The surface of the medium/long-chain acyl-CoA thioesterase YigI that this binder covered was a stretch of β-strands and adjoining loops, with exposed hydrophobic side chains bordered by polar and charged ones. The binder, a 94-residue miniprotein, lay against it with its first and third helices. Every structure and binding outcome described here came from computation, not from experiment.

Target sequence: MNFKPKFSDFKQKVEASFHRQKFMELINAKLVDVKPGYCEIQIPYNASLTQQHGFFHAGIISTIADNAAGYAAFSLMEEHSSVLTVEFKLNLMSPGDGDLLIGKANVLKNGKTLTICRSEVFIRKNGKEKLCAASQTTLIELKNKPDK

Starting binder: GNSEEFFRLLQQLVRELMRLIEEAFEGGISSAEFERRFKEIVERFASQSDLDEDDKELMYEVVEDLLDFAYEDKGMDEDLYEDLMEFLKIIFGR

At the start, binder helix 1 ran across the target's strands, with F7, L10, V14 and M18 meeting target residues that included V86, I116, T138, I140 and L142. Helix 3 lay along target K109 to I116, a segment containing a short loop. Each step mutated the template, meaning the best binder up to that point.

Step 1 introduced L66R/E72Y in helix 3 and came out far behind in the prediction. Binder L66 had rested against target L114, and binder E72 had formed a salt bridge with target K109; the mutant could not be placed reliably on the target. Putting a charge beside a leucine and removing a lysine's acidic partner were both plausible costs, though their shares could not be separated.

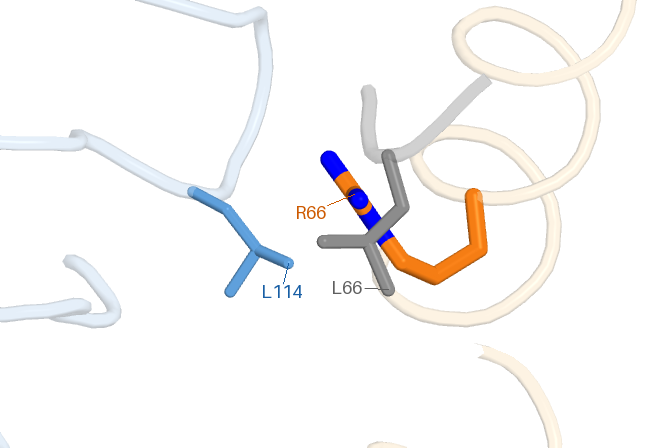
L66R beside target L114, with the old side chain in gray, the new one in orange and the target in blue. Here and below, any dashes link polar atoms that lie close in one sampled model; the text counts only contacts that most of the models share.

Step 2, F7I/D65N/F69M, also fell far behind the starting design, with no dependable binding pose predicted. In the template, binder F7 on helix 1 touched target L142, while F69 on helix 3 lay against target K109 and I116. Binder D65 hydrogen-bonded to the backbone of target K112, T113 and L114. The mutant gave up both aromatic rings and the aspartate's charge, and any of these losses might have unsettled it.

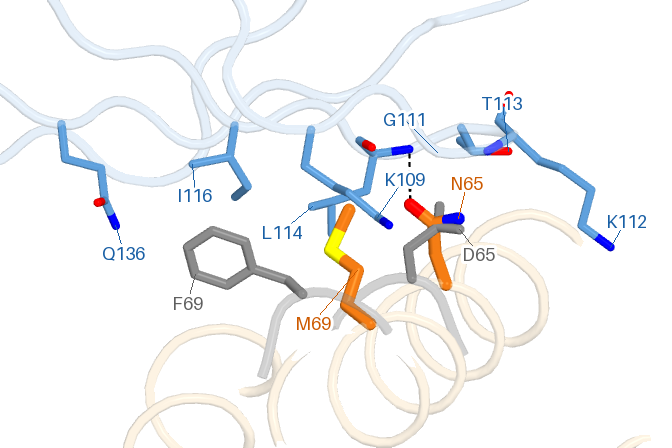
D65N and F69M with target K109, G111 to L114, I116 and Q136.

Step 3 made the single mutation L10I in helix 1, which came out ahead in the prediction. The leucine had sat against target I140, whereas the isoleucine only grazed target V86 and I140. These lighter contacts did not explain the gain. L10I became part of the template.

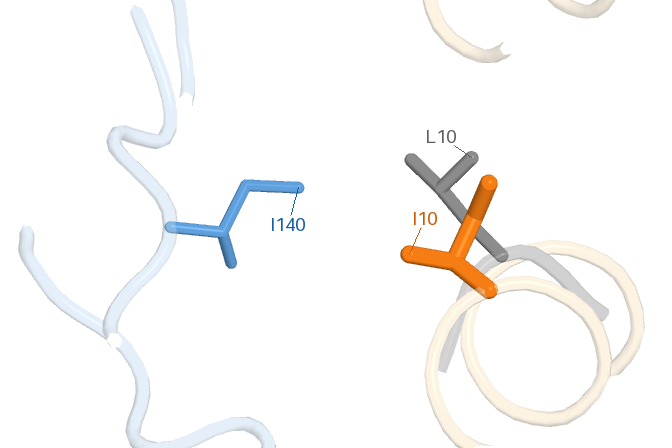
L10I next to target I140.

With E22D/D65W/D68Q, step 4 landed far behind the new template, and no reliable complex was predicted. Binder E22 on helix 1 had only brushed target K89 and Q136, as had D68 on helix 3 with target K109. Suspicion therefore fell mainly on D65W, since a bulky tryptophan cannot reproduce a carboxylate's hydrogen bonds to the target's backbone, but that mutation was not tested alone.

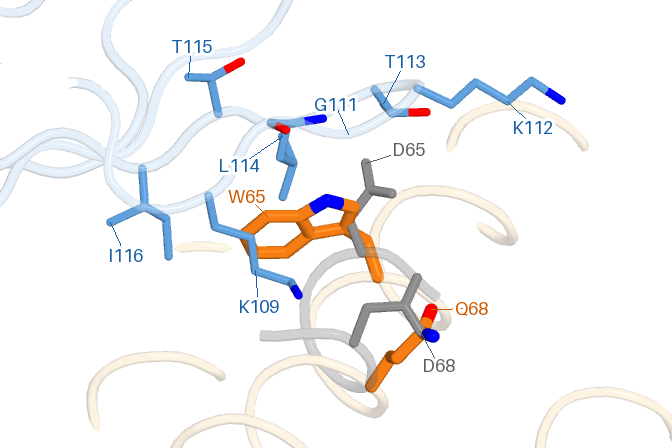
D65W and D68Q with target K109 and G111 to I116.

Step 5 tried V14K in helix 1, and the prediction put it behind. The valine had nestled against target V86 and T138. The lysine formed a salt bridge with target E87 and a hydrogen bond with T138, but left V86. Contacts shifted elsewhere too: binder F7 gained target L84, for example, while binder F69 lost target I116. The new polar bonds apparently did not make up for a compact hydrophobic side chain on the strands.

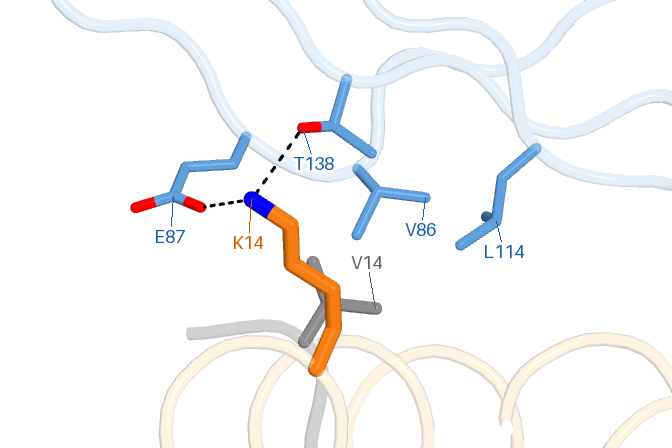
V14K among target V86, E87, L114 and T138.

In step 6, F7L came out level with the template in the prediction. Near the start of helix 1, the phenylalanine had reached target I140 and L142. Leucine kept only L142, while binder M18 picked up target I116. The loss and gain may have offset each other, and F7 was retained.

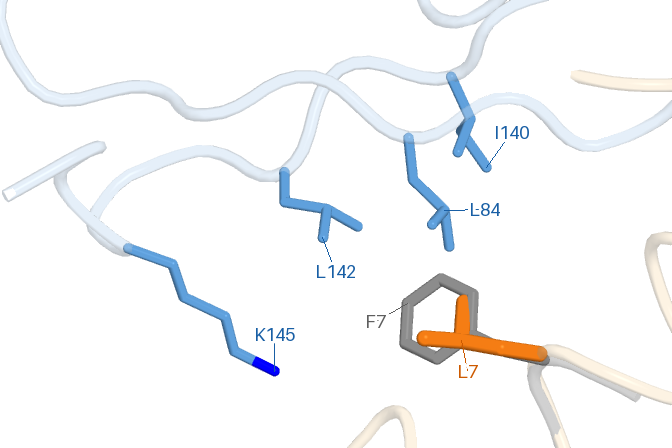
F7L with target L84, I140, L142 and K145.

E61D, in step 7, made no appreciable difference to the prediction. The glutamate on helix 3 had leaned on target K112 and hydrogen-bonded to target T113. The shorter aspartate stayed against K112 and exchanged that hydrogen bond for a salt bridge with the lysine, while binder L58 lost touch with T113. Either acid seemed to suit this edge of the loop, and the template kept E61.

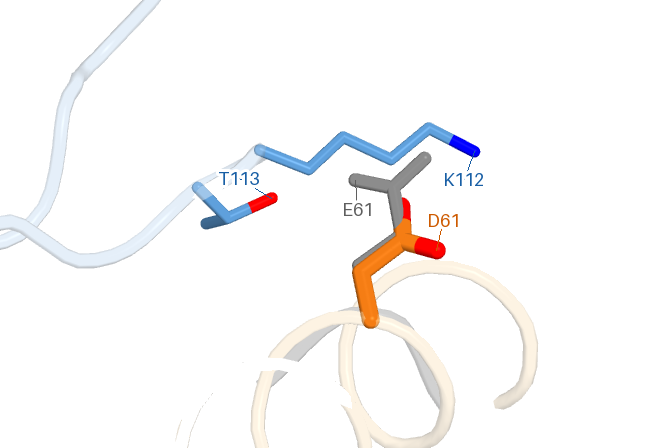
E61D beside target K112 and T113.

Step 8 combined L58V/V62S/D68E along helix 3 and came out ahead in the prediction. Binder position 58 drew back from target T113 to a glancing contact with T113 and I140, and position 62 kept target L114 while releasing T113. Binder E68 formed a salt bridge with target K109, which the aspartate had scarcely reached. Elsewhere, binder F7 moved from target L142 to L84, and binder M18 and F69 gained target I116 and L108, respectively. Smaller side chains facing the loop may have let the helices settle differently, although no single mutation could be credited. All three were carried forward.

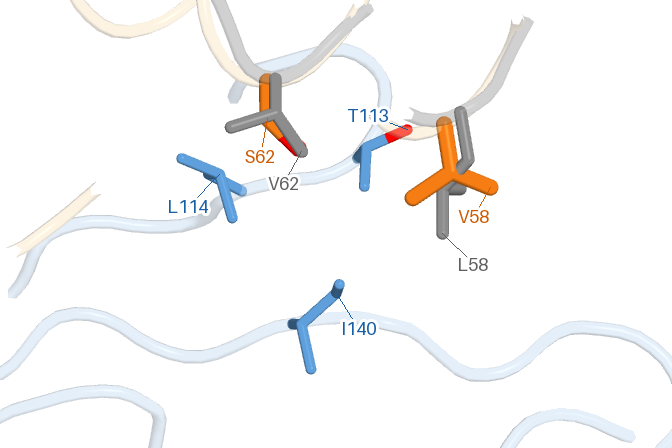
V62S and L58V with target T113, L114 and I140.

Step 9, F7Y/L66F/E68L, finished far behind that template in the prediction. The tyrosine abandoned target L84 and I140 for L142 and K145, binder F66 made only slight contact with target L114, and binder L68 lost the salt bridge to target K109. Although binder N2 and Q11 found new contacts, V14, M18 and F69 lost their hold on target T138, I116 and L108, respectively. Together, the mutations seemed to have shifted the binder off its hydrophobic footing.

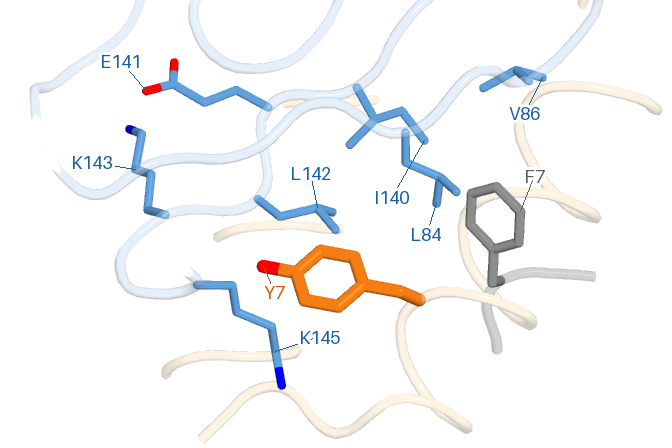
F7Y with target L84, V86, I140 to K143 and K145.

The prediction for step 10, S62T, came out behind. Both serine and threonine lay against target L114, so the contacts offered no explanation. One possible reading was that a β-branched side chain, such as threonine or the original valine, fitted less comfortably this close to the target's loop.

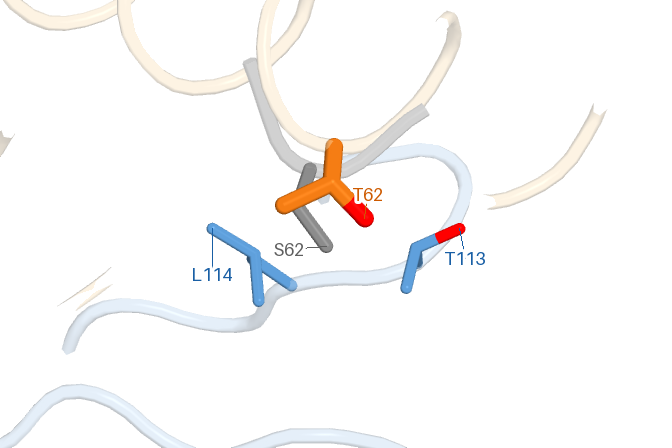
S62T beside target T113 and L114.

Step 11 paired F7Y/E68Y and trailed the template in the prediction. Binder Y7 kept target L84 but traded I140 for L142, while Y68 lost the salt bridge to target K109 and found no lasting partner. New contacts included a salt bridge from binder D73 to K109, but binder M18 and F69 again came away from target I116 and L108. That lost hydrophobic contact may have mattered, though it could not be assigned to either tyrosine.

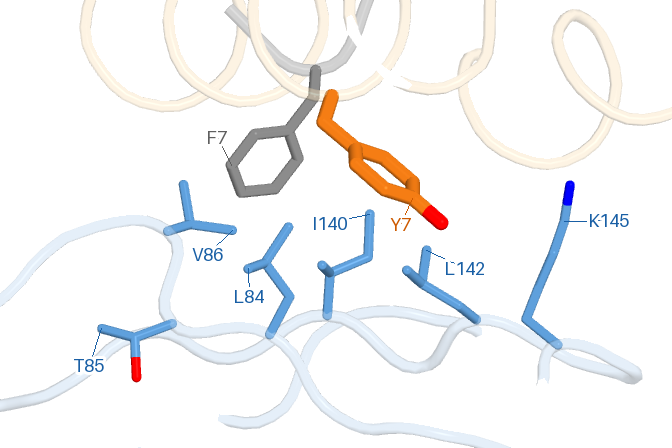
F7Y with target L84 to V86, I140, L142 and K145.

In step 12, Q11M/S62N/E68Y came out far behind in the prediction. On helix 1, the methionine met target L84 where the glutamine had met V86. On helix 3, N62 hydrogen-bonded to target T113 instead of resting on L114, and Y68 gave up the pairing with target K109. Binder F7 and R15 gained contacts, but binder V14 lost target T138, E61 its hydrogen bond to T113, and F69 its contact with L108. The asparagine might have crowded the loop, but the other mutations could equally have contributed.

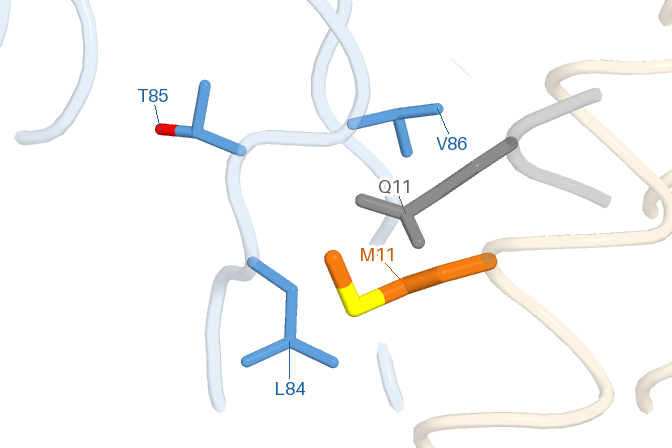
Q11M next to target L84, T85 and V86.

Step 13 tested D65N alone, and the prediction placed it far behind. The asparagine still sat against target G111 and L114 and bonded to the backbone of T113 and L114, but the bond to the K112 backbone was gone. So were the salt bridges from binder E64 and E68 to target K112 and K109, and the contact of binder F69 with target L108. Aspartate can accept hydrogen bonds from backbone NH groups through both of its oxygens, whereas asparagine replaces one with a donor and carries no charge. With the two so alike in size, the result suggested that the loop needed the carboxylate itself.

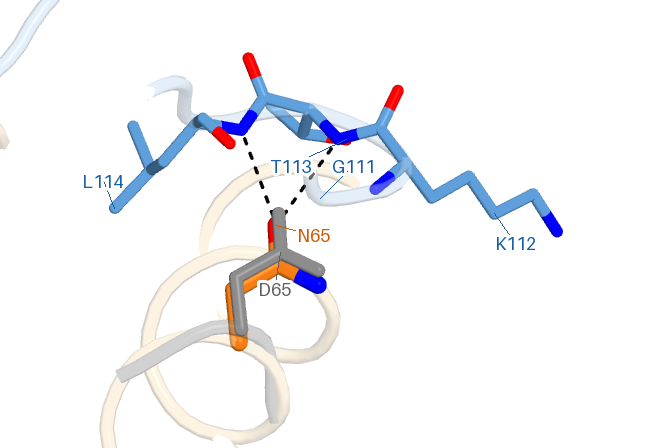
D65N with target G111, K112, T113 and L114.

Step 14 brought in E16Q/D73V, which moved ahead in the prediction. Binder position 16 on helix 1 had no persistent contact with the target before or after. On helix 3, D73 had none either, and the valine just skimmed target L108. A little more hydrophobic cover or a lower negative charge might have helped, but the contacts said little about why. Both mutations joined the template.

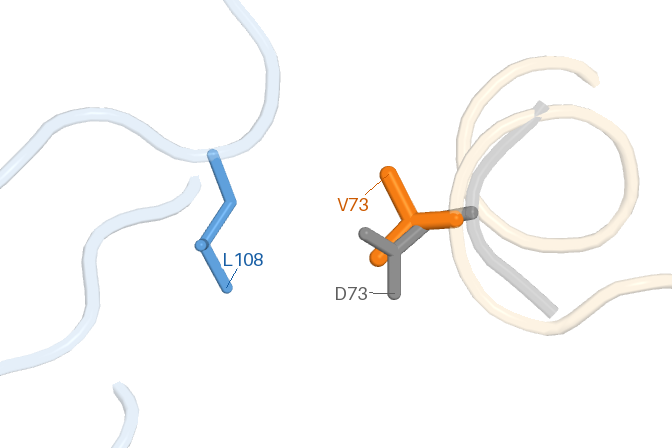
D73V near target L108.

For step 15, N2S/S3D/D54E, the predicted outcome was essentially a tie. At the start of helix 1, D3 formed a salt bridge with target K145, which the serine had only brushed. Binder positions 2 and 54 remained without a regular target partner. An exposed ion pair often gains little over contact with water, which may have been the case here. The template stayed as it was.

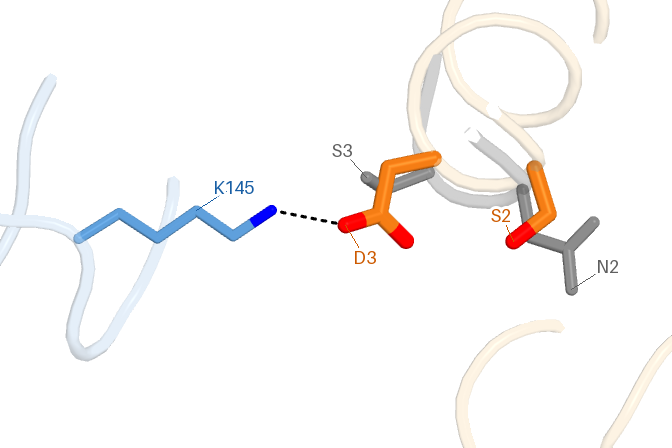
S3D and N2S with target K145.

Step 16 applied L17I/L20A/E68D and came out level in the prediction. Positions 17 and 20 on helix 1 did not consistently engage the target in either form. Binder D68 lost the salt bridge and hardly reached target K109, while binder E72 added side-chain contact with that lysine. The E68 bridge therefore looked dispensable in this setting, perhaps because E72 also served K109. These mutations were not kept.

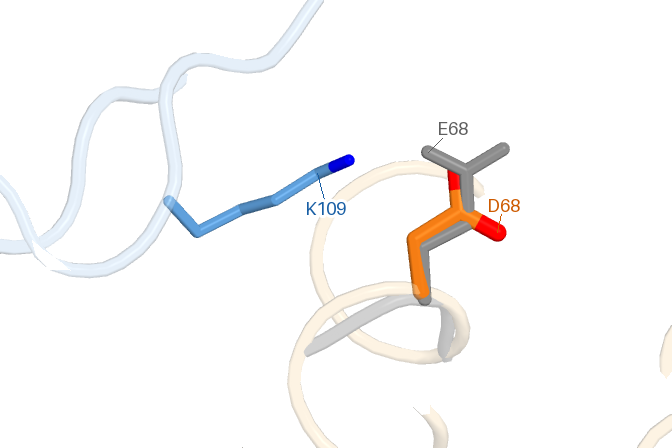
E68D beside target K109.

The best design was the template from step 14, which carried L10I/E16Q/L58V/V62S/D68E/D73V. It came out far ahead of the starting binder in the prediction, and its interface was modelled with confidence.

Final binder: GNSEEFFRLIQQLVRQLMRLIEEAFEGGISSAEFERRFKEIVERFASQSDLDEDDKEVMYESVEDLLEFAYEVKGMDEDLYEDLMEFLKIIFGR

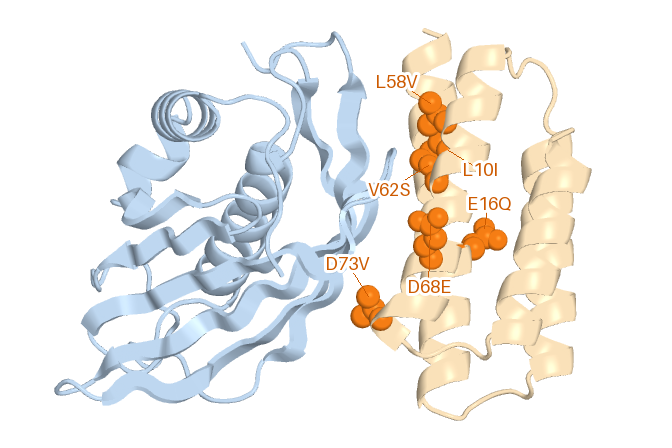
The whole final complex, with the target in pale blue, the binder in pale orange and the side chains that differ from the start as orange spheres.

What the predictions favored most clearly was an aspartate at binder position 65, bonded to the backbone of target K112, T113 and L114; even asparagine was a costly substitute. Around it, they preferred a small serine at binder position 62 over threonine, and the best design kept leucine at 66, both against target L114. Acids at binder positions 61, 64, 68 and 72 faced target K112 and K109. Their length seemed negotiable at 61 and 68, whereas every design without an acid at 68 fell behind, always in the company of other mutations.

On the strands, the favored design offered mostly hydrophobic cover: binder F7 on target L84 and I140, Q11 and a compact V14 on target V86, M18 on target I116, and F69 across target L108, K109 and I116. Isoleucine was preferred to leucine at binder position 10, and leucine was tolerated at 7. The predictions argued against lysine at 14 and, on the weaker evidence of combined mutations, against tyrosine at 7 and arginine or phenylalanine at 66. An added salt bridge did not reliably improve predicted binding, and they gave no reason to trade hydrophobic contact or the loop's backbone hydrogen bonds for one.